# A nanobody against platelet-activating factor acetylhydrolase IB subunit alpha1

Our starting design is a 126-residue nanobody that meets its target, platelet-activating factor acetylhydrolase IB subunit alpha1, mainly through CDR2 and CDR3.

Target: MSGEGENPASKPTPVQDVQGDGRWMSLHHRFVADSKDKEPEVVFIGDSLVQLMHQCEIWRELFSPLHALNFGIGGDSTQHVLWRLENGELEHIRPKIVVVWVGTNNHSHTAEQVTGGIKAIVQLVNKLQPQARVVVLVRALEEWQRKRGSGCGGTCL

Starting design: QVQLVESGGGLVQAGDSLRLSCAASGRDFDRYHMAWFRQAPGKEREFVAAILSVSGTTYYADSVRGRFTISKDNAKNTVNLRMNSLKSEDTAIYYCAAVRRGYYRYYNRPEDYAYWGQGTQVTVSS

Co-folded model of the target and the binder:
């Protein structure tokens, strides 16, 4: 019960703007703006693995017909996804499915901490989108993509 | 739009406790991230504490961590700051601040908050 930040992976945190250019925050605001007046059936949120899916043939074949939105930002960790969810990336939509794929960039966190961060993401999505099913992609899908070589060096399927 | 009115300030002794309250009026209070900032004479306004609108996650400046507690009551449209173990360096005008989620950049930057109360004076004597 305390308010002490015991698991940094589960505490919503914006990316620090080291470069001073506001790029991460601008991407976030673009996602919020792009979601307005859209009716996606599925939304993807996560890091570069999600971001790169947008460039793949499977996206055009399977997810574009569902009006899917892609909220991947390269380098993001669980706490950064939590921040974006807290700050409006789901505010204007009512998807049936929210797909979460994040955790490989939590390099300074233990597996237990990352699991806690993912659980916090699920809880936050359930609060924001009680009608949606939450699908969490984990290491198994990353292993599949890695075994195929380049991911998008050819067809990502 | 939201209007914010702080209360609960006053003169206290070092080591005492004090509870500040911020009453919000307007629509959609549950959609606002809330924060307390403070400003001592001759200093820049500094971050004290923040609470997020959905998760209820809290953030504290290092100088107050473990002594201050922020809480938000959406049913009563209030945000509170319970201040324990007060020190003379806590003397300042305390401001309640709000920003609608979606327009929020950083929890600890005054320029990222759109709405501000008039402030309430807290004076801690030694």
């Amino acid at each position: 019960m305390s308010g002490e930040g015991e698991n940094p992976a589960s505490k919503p945190t914006p990316v620090q703007d080291v470069q001073g250019d506001g790029r991460w925050m601008s991407l976030h605001h673009r996602f919020v703006a792009d979601s307005k007046d859209k009716e996606p059936e599925v939304v993807f949120i996560g890091d570069s693995l999600v971001q790169l899916m947008h460039q793949c043939e499977i996206w055009r074949e399977l997810f574009s017909p569902l009006h899917a939105l892609n909220f991947g930002i390269g380098g993001d960790s669980t706490q950064h996804v939590l921040w974006r969810l807290e700050n409006g990336e789901l505010e204007h939509i009512r998807p049936k499915i929210v797909v979460v794929w994040v955790g490989t960039n939590n390099h300074s966190h233990t597996a237990e901490q990352v699991t806690g961060g993912i659980k916090a993401i699920v809880q936050l999505v359930n609060k924001l989108q009680p009608q949606a099913r939450v699908v969490v992609l984990v290491r198994a899908l990353e292993e599949w993509q890695r075994k195929r070589g380049s991911g998008c060096g050819g067809t990502c399927l | 739009q939201v209007q914010l009115v702080e209360s609960g300030g006053g003169l206290v002794q070092a080591g005492d406790s004090l509870r500040l309250s911020c009453a919000a009026s307007g629509r959609d209070f549950d959609r606002y991230h809330m924060a307390w900032f403070r400003q001592a004479p001759g200093k820049e306004r500094e971050f004290v504490a923040a609470i997020l609108s959905v998760s209820g996650t809290t953030y504290y400046a290092d100088s107050v961590r473990g002594r201050f507690t922020i809480s938000k009551d959406n049913a009563k449209n209030t945000v509170n700051l319970r201040m324990n173990s007060l020190k003379s360096e806590d003397t300042a005008i305390y401001y309640c601040a709000a920003v609608r989620r979606g327009y929020y950049r950083y929890y600890n930057r005054p320029e990222d908050y759109a709405y501000w109360g008039q402030g309430t004076q807290v004076t801690v004597s030694s």

Numbering runs sequentially along each chain, without an antibody scheme. Every structure and outcome here is a computational prediction, not a laboratory measurement.

The binder's H33, L52, S53, V54 and S55 gather around target E86, while its residues 57 to 59 lie along a target loop at K11 and P12. Binder R31 and R101 form salt bridges with target E91. Further along CDR3, Y104 rests on target N87, R105 on M25, and Y106 on P14 and M25. This is our first working design, and a candidate replaces it only by outranking it.

## CDR2 and the target's P12

Binder H33 lies against target E86 and hydrogen-bonds to N87, while binder T57 touches target K11 and P12. What does H33T+T57M do to binding?

Prediction: A large reduction. The binder cannot be placed with confidence, so there are no new contacts to interpret. Losing the histidine ring or lengthening residue 57 could each be responsible.

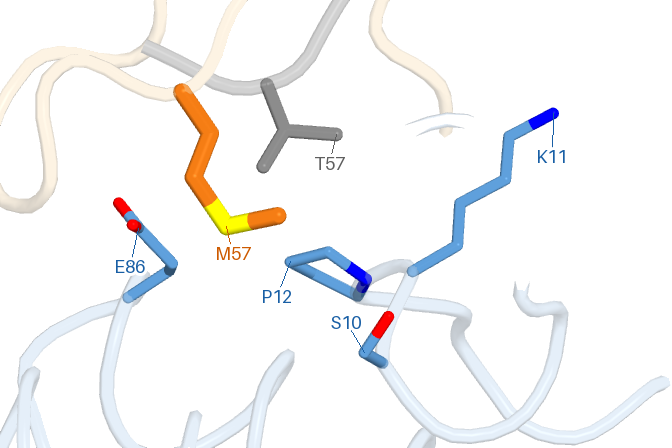
T57M near target K11, P12 and E86, with the old side chain gray, the new one orange and target residues blue. Each close-up shows one of several predicted models, with close polar atoms joined by dashes; the description keeps to bonds found in a majority of the models.

Does T57L alone, replacing that threonine beside target K11 and P12, make a better binder?

Prediction: No, a poorer one. Leucine holds P12 but leaves K11. Binder G102 gains a backbone hydrogen bond to target N87, but binder V54, Y104 and Y106 each lose some packing. A larger, purely hydrophobic side chain may fit this loop awkwardly.

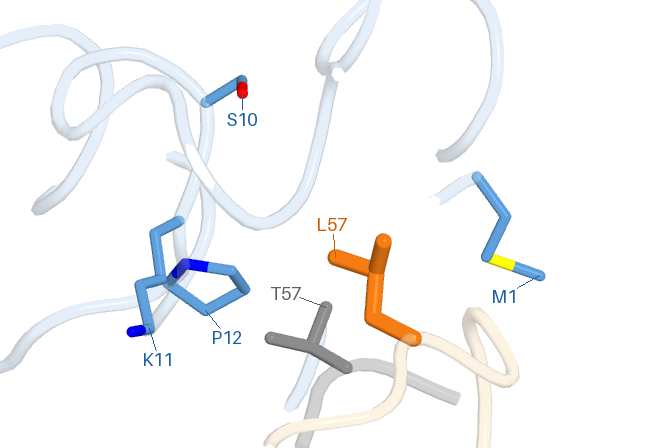
T57L beside target S10, K11 and P12.

Binder L52 nestles against target P12 and E86. Should L52V bind worse than the working design?

Prediction: Yes, far worse. Valine keeps E86 but loses P12, and binder H33 comes away from target E86. New CDR3 contacts with target E86 and N87 do not compensate. Valine is hydrophobic too, but probably too short to span this gap.

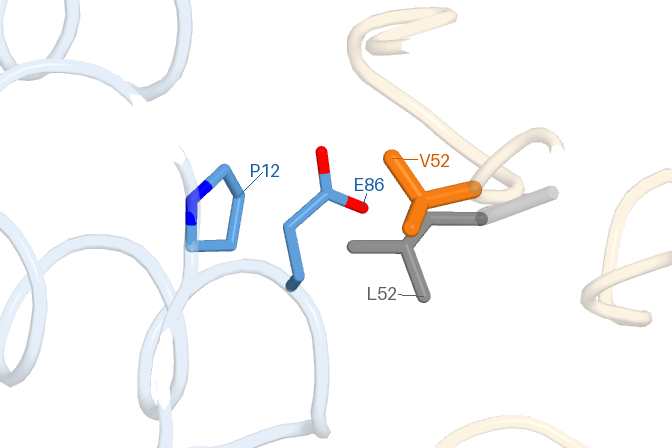
L52V with target P12 and E86.

Would L52N, at that same contact with target P12 and E86, make binding worse or better?

Prediction: Much worse. No reliable binding arrangement emerges. Asparagine resembles leucine in shape but ends in a polar amide, so together with valine it suggests that this position needs both reach and a nonpolar surface.

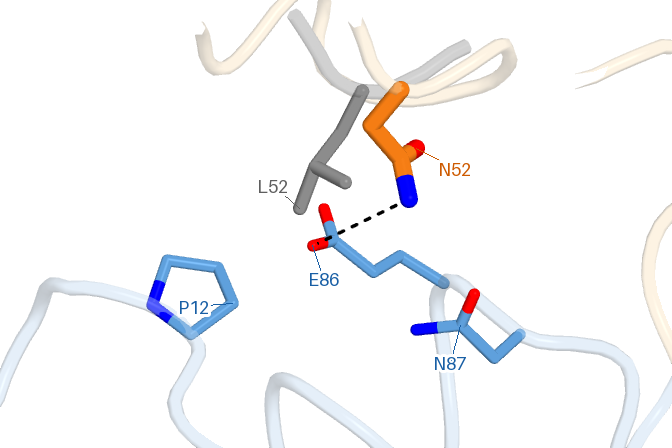
L52N with target P12, E86 and N87.

Binder T57 touches target K11 and P12, and binder T58 makes a backbone hydrogen bond with K11. What comes of T57S+T58E?

Prediction: An improvement, and both changes enter the working design. Serine keeps P12, and glutamate keeps the backbone bond despite sitting near the like charge of target E4. Binder R65 is no longer close to target K11, and binder R105 gains target H29, though binder V54 loses target L128. Less bulk at 57 or relief of repulsion between positive charges could help, but neither change is tested alone.

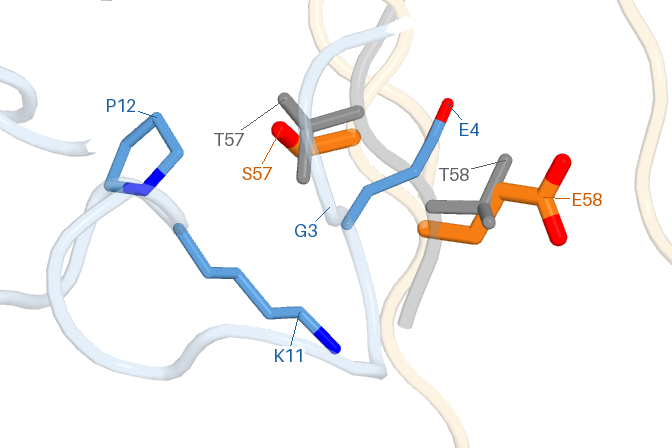
T57S+T58E near target E4, K11 and P12.

## CDR3 and CDR2 around the target's W83, N87 and E91

Binder S57 rests on target P12, while binder R101 packs against target E91 and pairs with its charge. Is S57K+R101Y a better binder?

Prediction: No, a far poorer one. Its placement on the target is uncertain. Tyrosine cannot form the salt bridge, and lysine brings length and positive charge near target K11, so either change might do the damage.

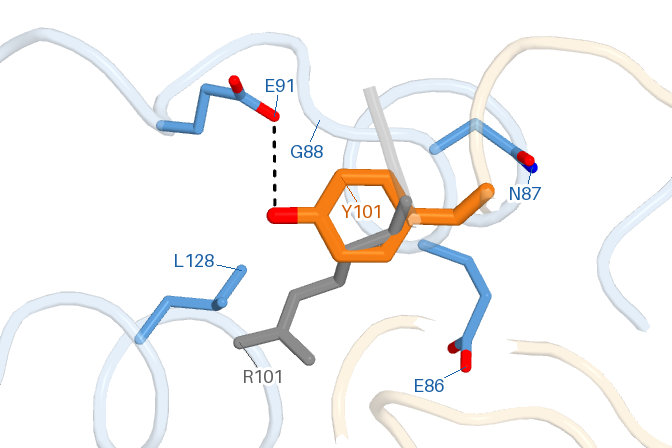
R101Y among target E86, N87, G88 and E91.

In the working design, binder Y104 lies against target W83 and N87. Should Y104M bind worse?

Prediction: No, it should bind better, and we carry it forward. Methionine keeps W83 and lets go of N87. Binder R101 gains packing with target E86, and binder R105 a hydrogen bond to target H29. A flexible, nonpolar chain may settle against the tryptophan more easily than a rigid ring does.

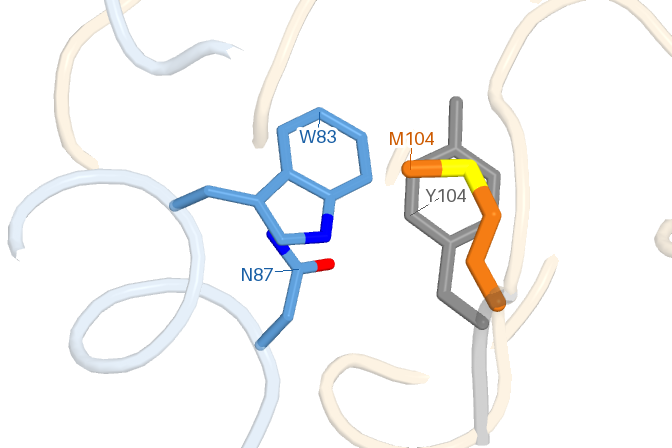
Y104M with target W83 and N87.

Suppose we make S57L, replacing the serine that touches target P12. Would binding be worse or better?

Prediction: Much worse. Leucine still reaches P12, but the binder shifts. Backbone hydrogen bonds form to target K127 and H29, while binder E58 loses its bond to target K11 and binder L52 loses a contact with target W83. Leucine has now hurt in place of both threonine and serine, which suggests limited room.

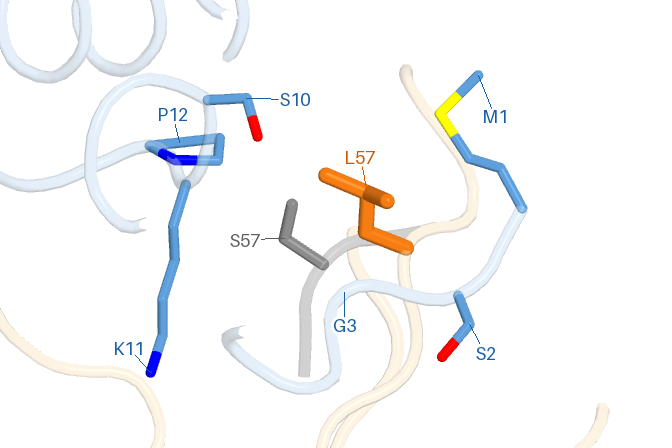
S57L near target S10, K11 and P12.

Binder Y59 leans on target K11 and hydrogen-bonds to the backbone of P12. Binder R105 touches target M25 and H29, hydrogen-bonding to the latter. What is the outcome of Y59K+R105S?

Prediction: Reduced binding. Both replacements still make hydrogen bonds, but their packing with K11 and H29 disappears, as does that of binder R101 with target E86. Lost surface contact is a plausible cause, though we cannot divide it between the changes.

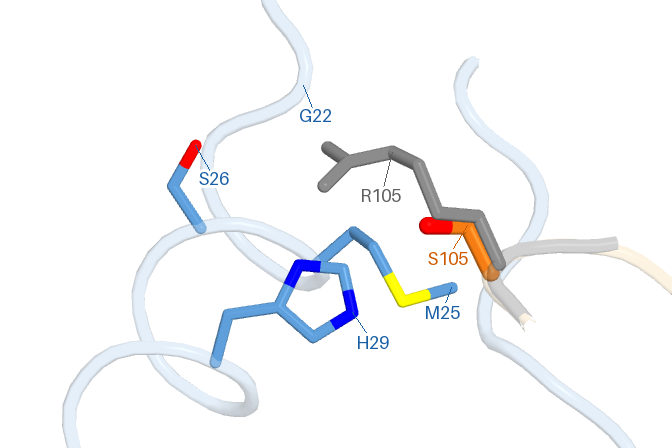
R105S near target M25, S26 and H29.

Binder G102 only grazes target H29, N87 and G88. Does G102A give a better binder?

Prediction: Yes, and it joins the working design. Alanine meets target E91, and binder M104 adds packing with target N87 and a backbone hydrogen bond to H29. Binder R65 gains a salt bridge to target E4, while binder R101 and R105 release target E86 and H29, respectively. The methyl group may fill a small space and steady the loop.

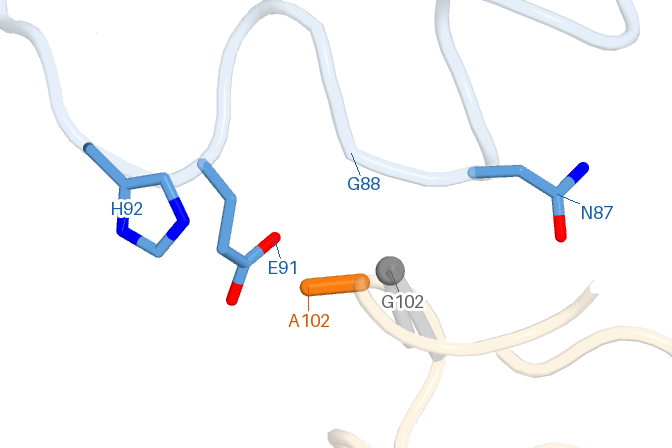
G102A among target N87, G88, E91 and H92.

Binder M104 now touches target W83 and N87, with a backbone bond to H29. Should M104Y, restoring the tyrosine, bind worse?

Prediction: Yes, worse than the working design. Tyrosine retains H29 and N87 but loses W83, as do binder L52 and Y107. Methionine thus wins with either glycine or alanine at 102, perhaps because it fits the tryptophan better.

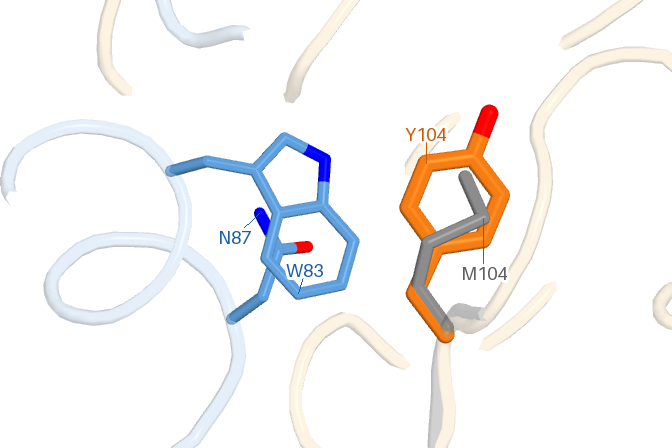
M104Y beside target W83 and N87.

Binder S53 makes a backbone hydrogen bond with target E86, and binder R101 holds its salt bridge with target E91. Would S53Y+R101F weaken binding or strengthen it?

Prediction: Weaken it greatly. The backbone bond survives, and phenylalanine lies against target G88 and E91. But the salt bridges from binder positions 31, 65 and 101 vanish, although binder R100 now pairs with E91. Disrupted charge pairing is a likely contributor, and bulk at 53 may be another.

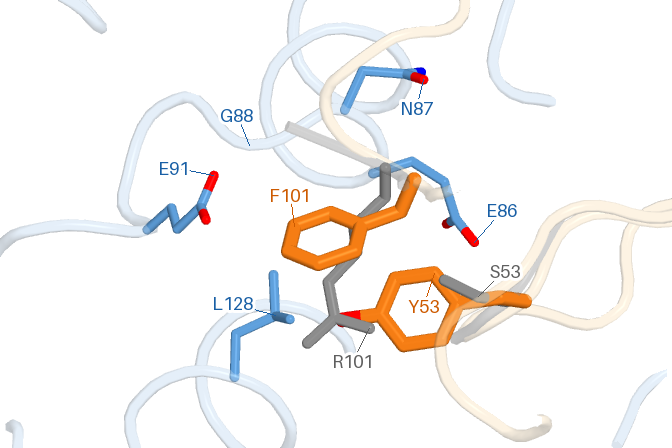
S53Y+R101F near target E86, G88 and E91.

## The target surface around K11, P14 and M25

Binder Y107 sits against target P14 and W83. What does Y107A do to binding?

Prediction: No meaningful shift, so the working design keeps its tyrosine. Alanine makes no lasting contact, binder L52 loses target W83, and binder R65 loses its salt bridge to target E4. The contacts do not explain why this costs so little.

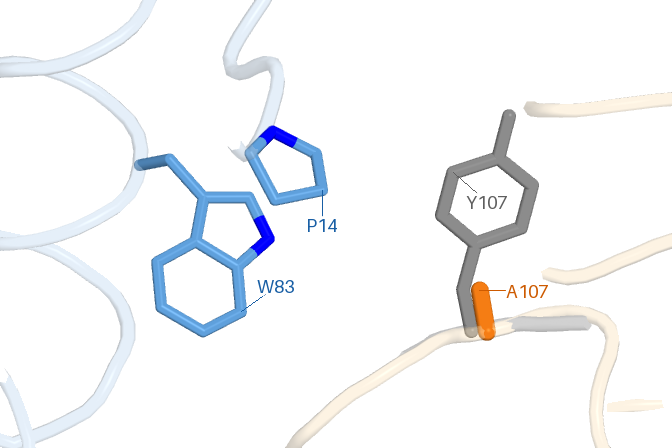
Y107A with target P14 and W83.

Next door, binder Y106 covers target P14 and M25. Is Y106D the better binder?

Prediction: No, a poorer one. Aspartate merely brushes target P14 and W83 and leaves M25, while several contacts rearrange elsewhere. A short, charged side chain is probably a poor partner for proline and methionine.

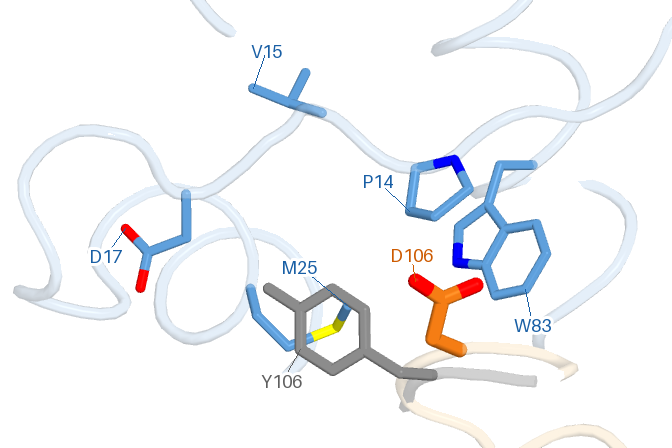
Y106D near target P14, D17, M25 and W83.

Should Y106F, which removes only the hydroxyl from that ring on target P14 and M25, bind worse?

Prediction: Yes, worse. Phenylalanine retains both contacts, while binder M104 loses target N87 and binder R105 gains target H29. The hydroxyl seems to matter, but the contacts reveal no partner for it.

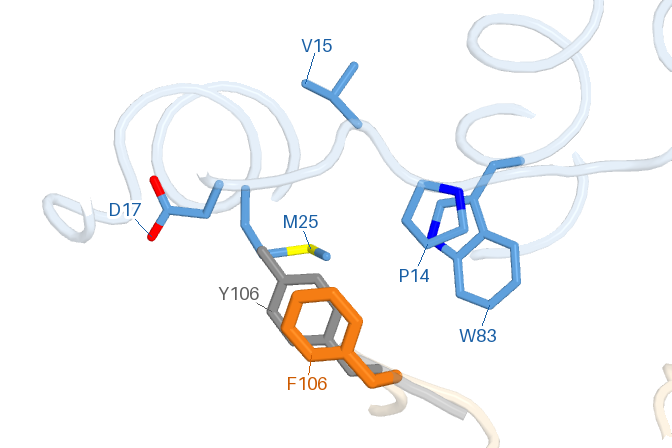
Y106F near target P14, D17 and M25.

Binder R105 rests on target M25 in the working design. Would R105K make binding worse or better?

Prediction: Neither, and arginine stays. Lysine also lies against M25, probably because either side chain offers a long hydrocarbon stem.

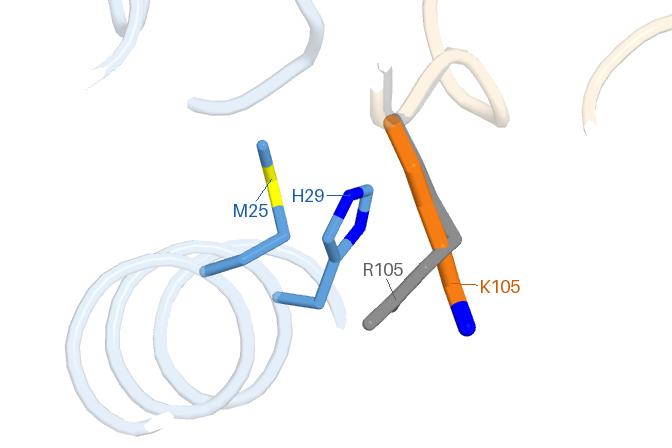
R105K with target M25 and H29.

Binder Y59 packs against target K11 and hydrogen-bonds to the P12 backbone. What follows from Y59I?

Prediction: A reduction in binding. Isoleucine finds no stable contact. Binder E58 loses its backbone bond to K11, and binder R65 trades its salt bridge with target E4 for a place near the positive K11. Tyrosine's reach and hydroxyl may hold this whole edge in position.

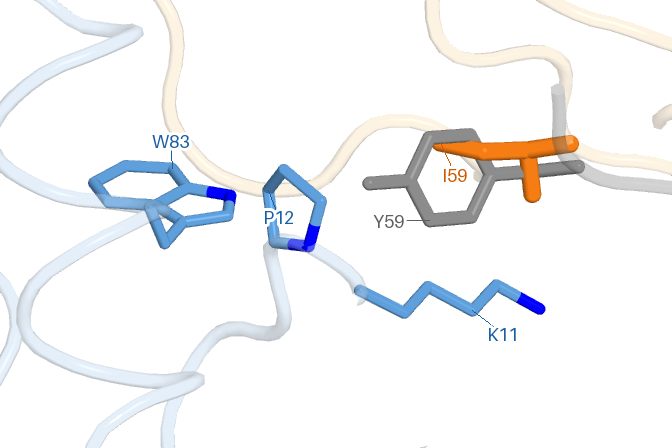
Y59I near target K11, P12 and W83.

## The whole interface

The best design overall carries T57S+T58E+G102A+Y104M. It is predicted to bind far better than the start, and its interface is modelled with confidence.

Final design: QVQLVESGGGLVQAGDSLRLSCAASGRDFDRYHMAWFRQAPGKEREFVAAILSVSGSEYYADSVRGRFTISKDNAKNTVNLRMNSLKSEDTAIYYCAAVRRAYMRYYNRPEDYAYWGQGTQVTVSS

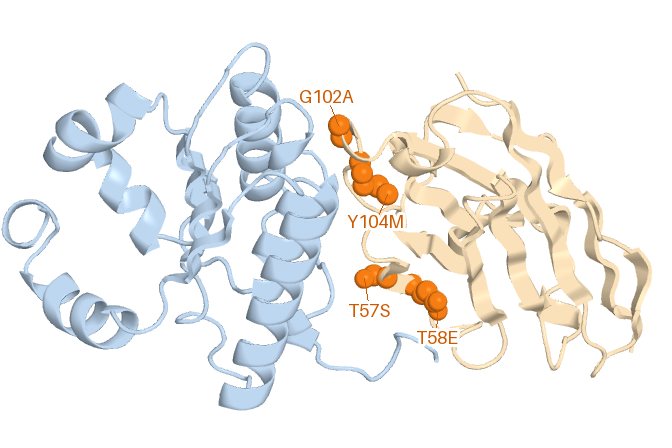
The final complex, with the target pale blue, the binder pale orange and side chains that differ from the start as orange spheres.

What does this target want from a binder? In CDR2, the predictions favor leucine at 52, spanning target P12, W83 and E86, beside the hydrogen bonds that binder residues 53 to 55 make with E86. They favor a small residue at 57, best seen as serine paired with glutamate at 58, and tyrosine at 59 along target K11 and P12.

In CDR3, they favor alanine at 102 against target E91, methionine at 104 against W83, and tyrosine at 106 over P14 and M25. Keeping binder H33 near target E86 and binder R101 paired with target E91 looks prudent, though neither is changed alone. Position 105 tolerates lysine, and 107 tolerates alanine.

The predictions argue against bulk at 57, a shorter or polar residue at 52, and giving up the tyrosine at 59 or 106, in the latter case even for phenylalanine.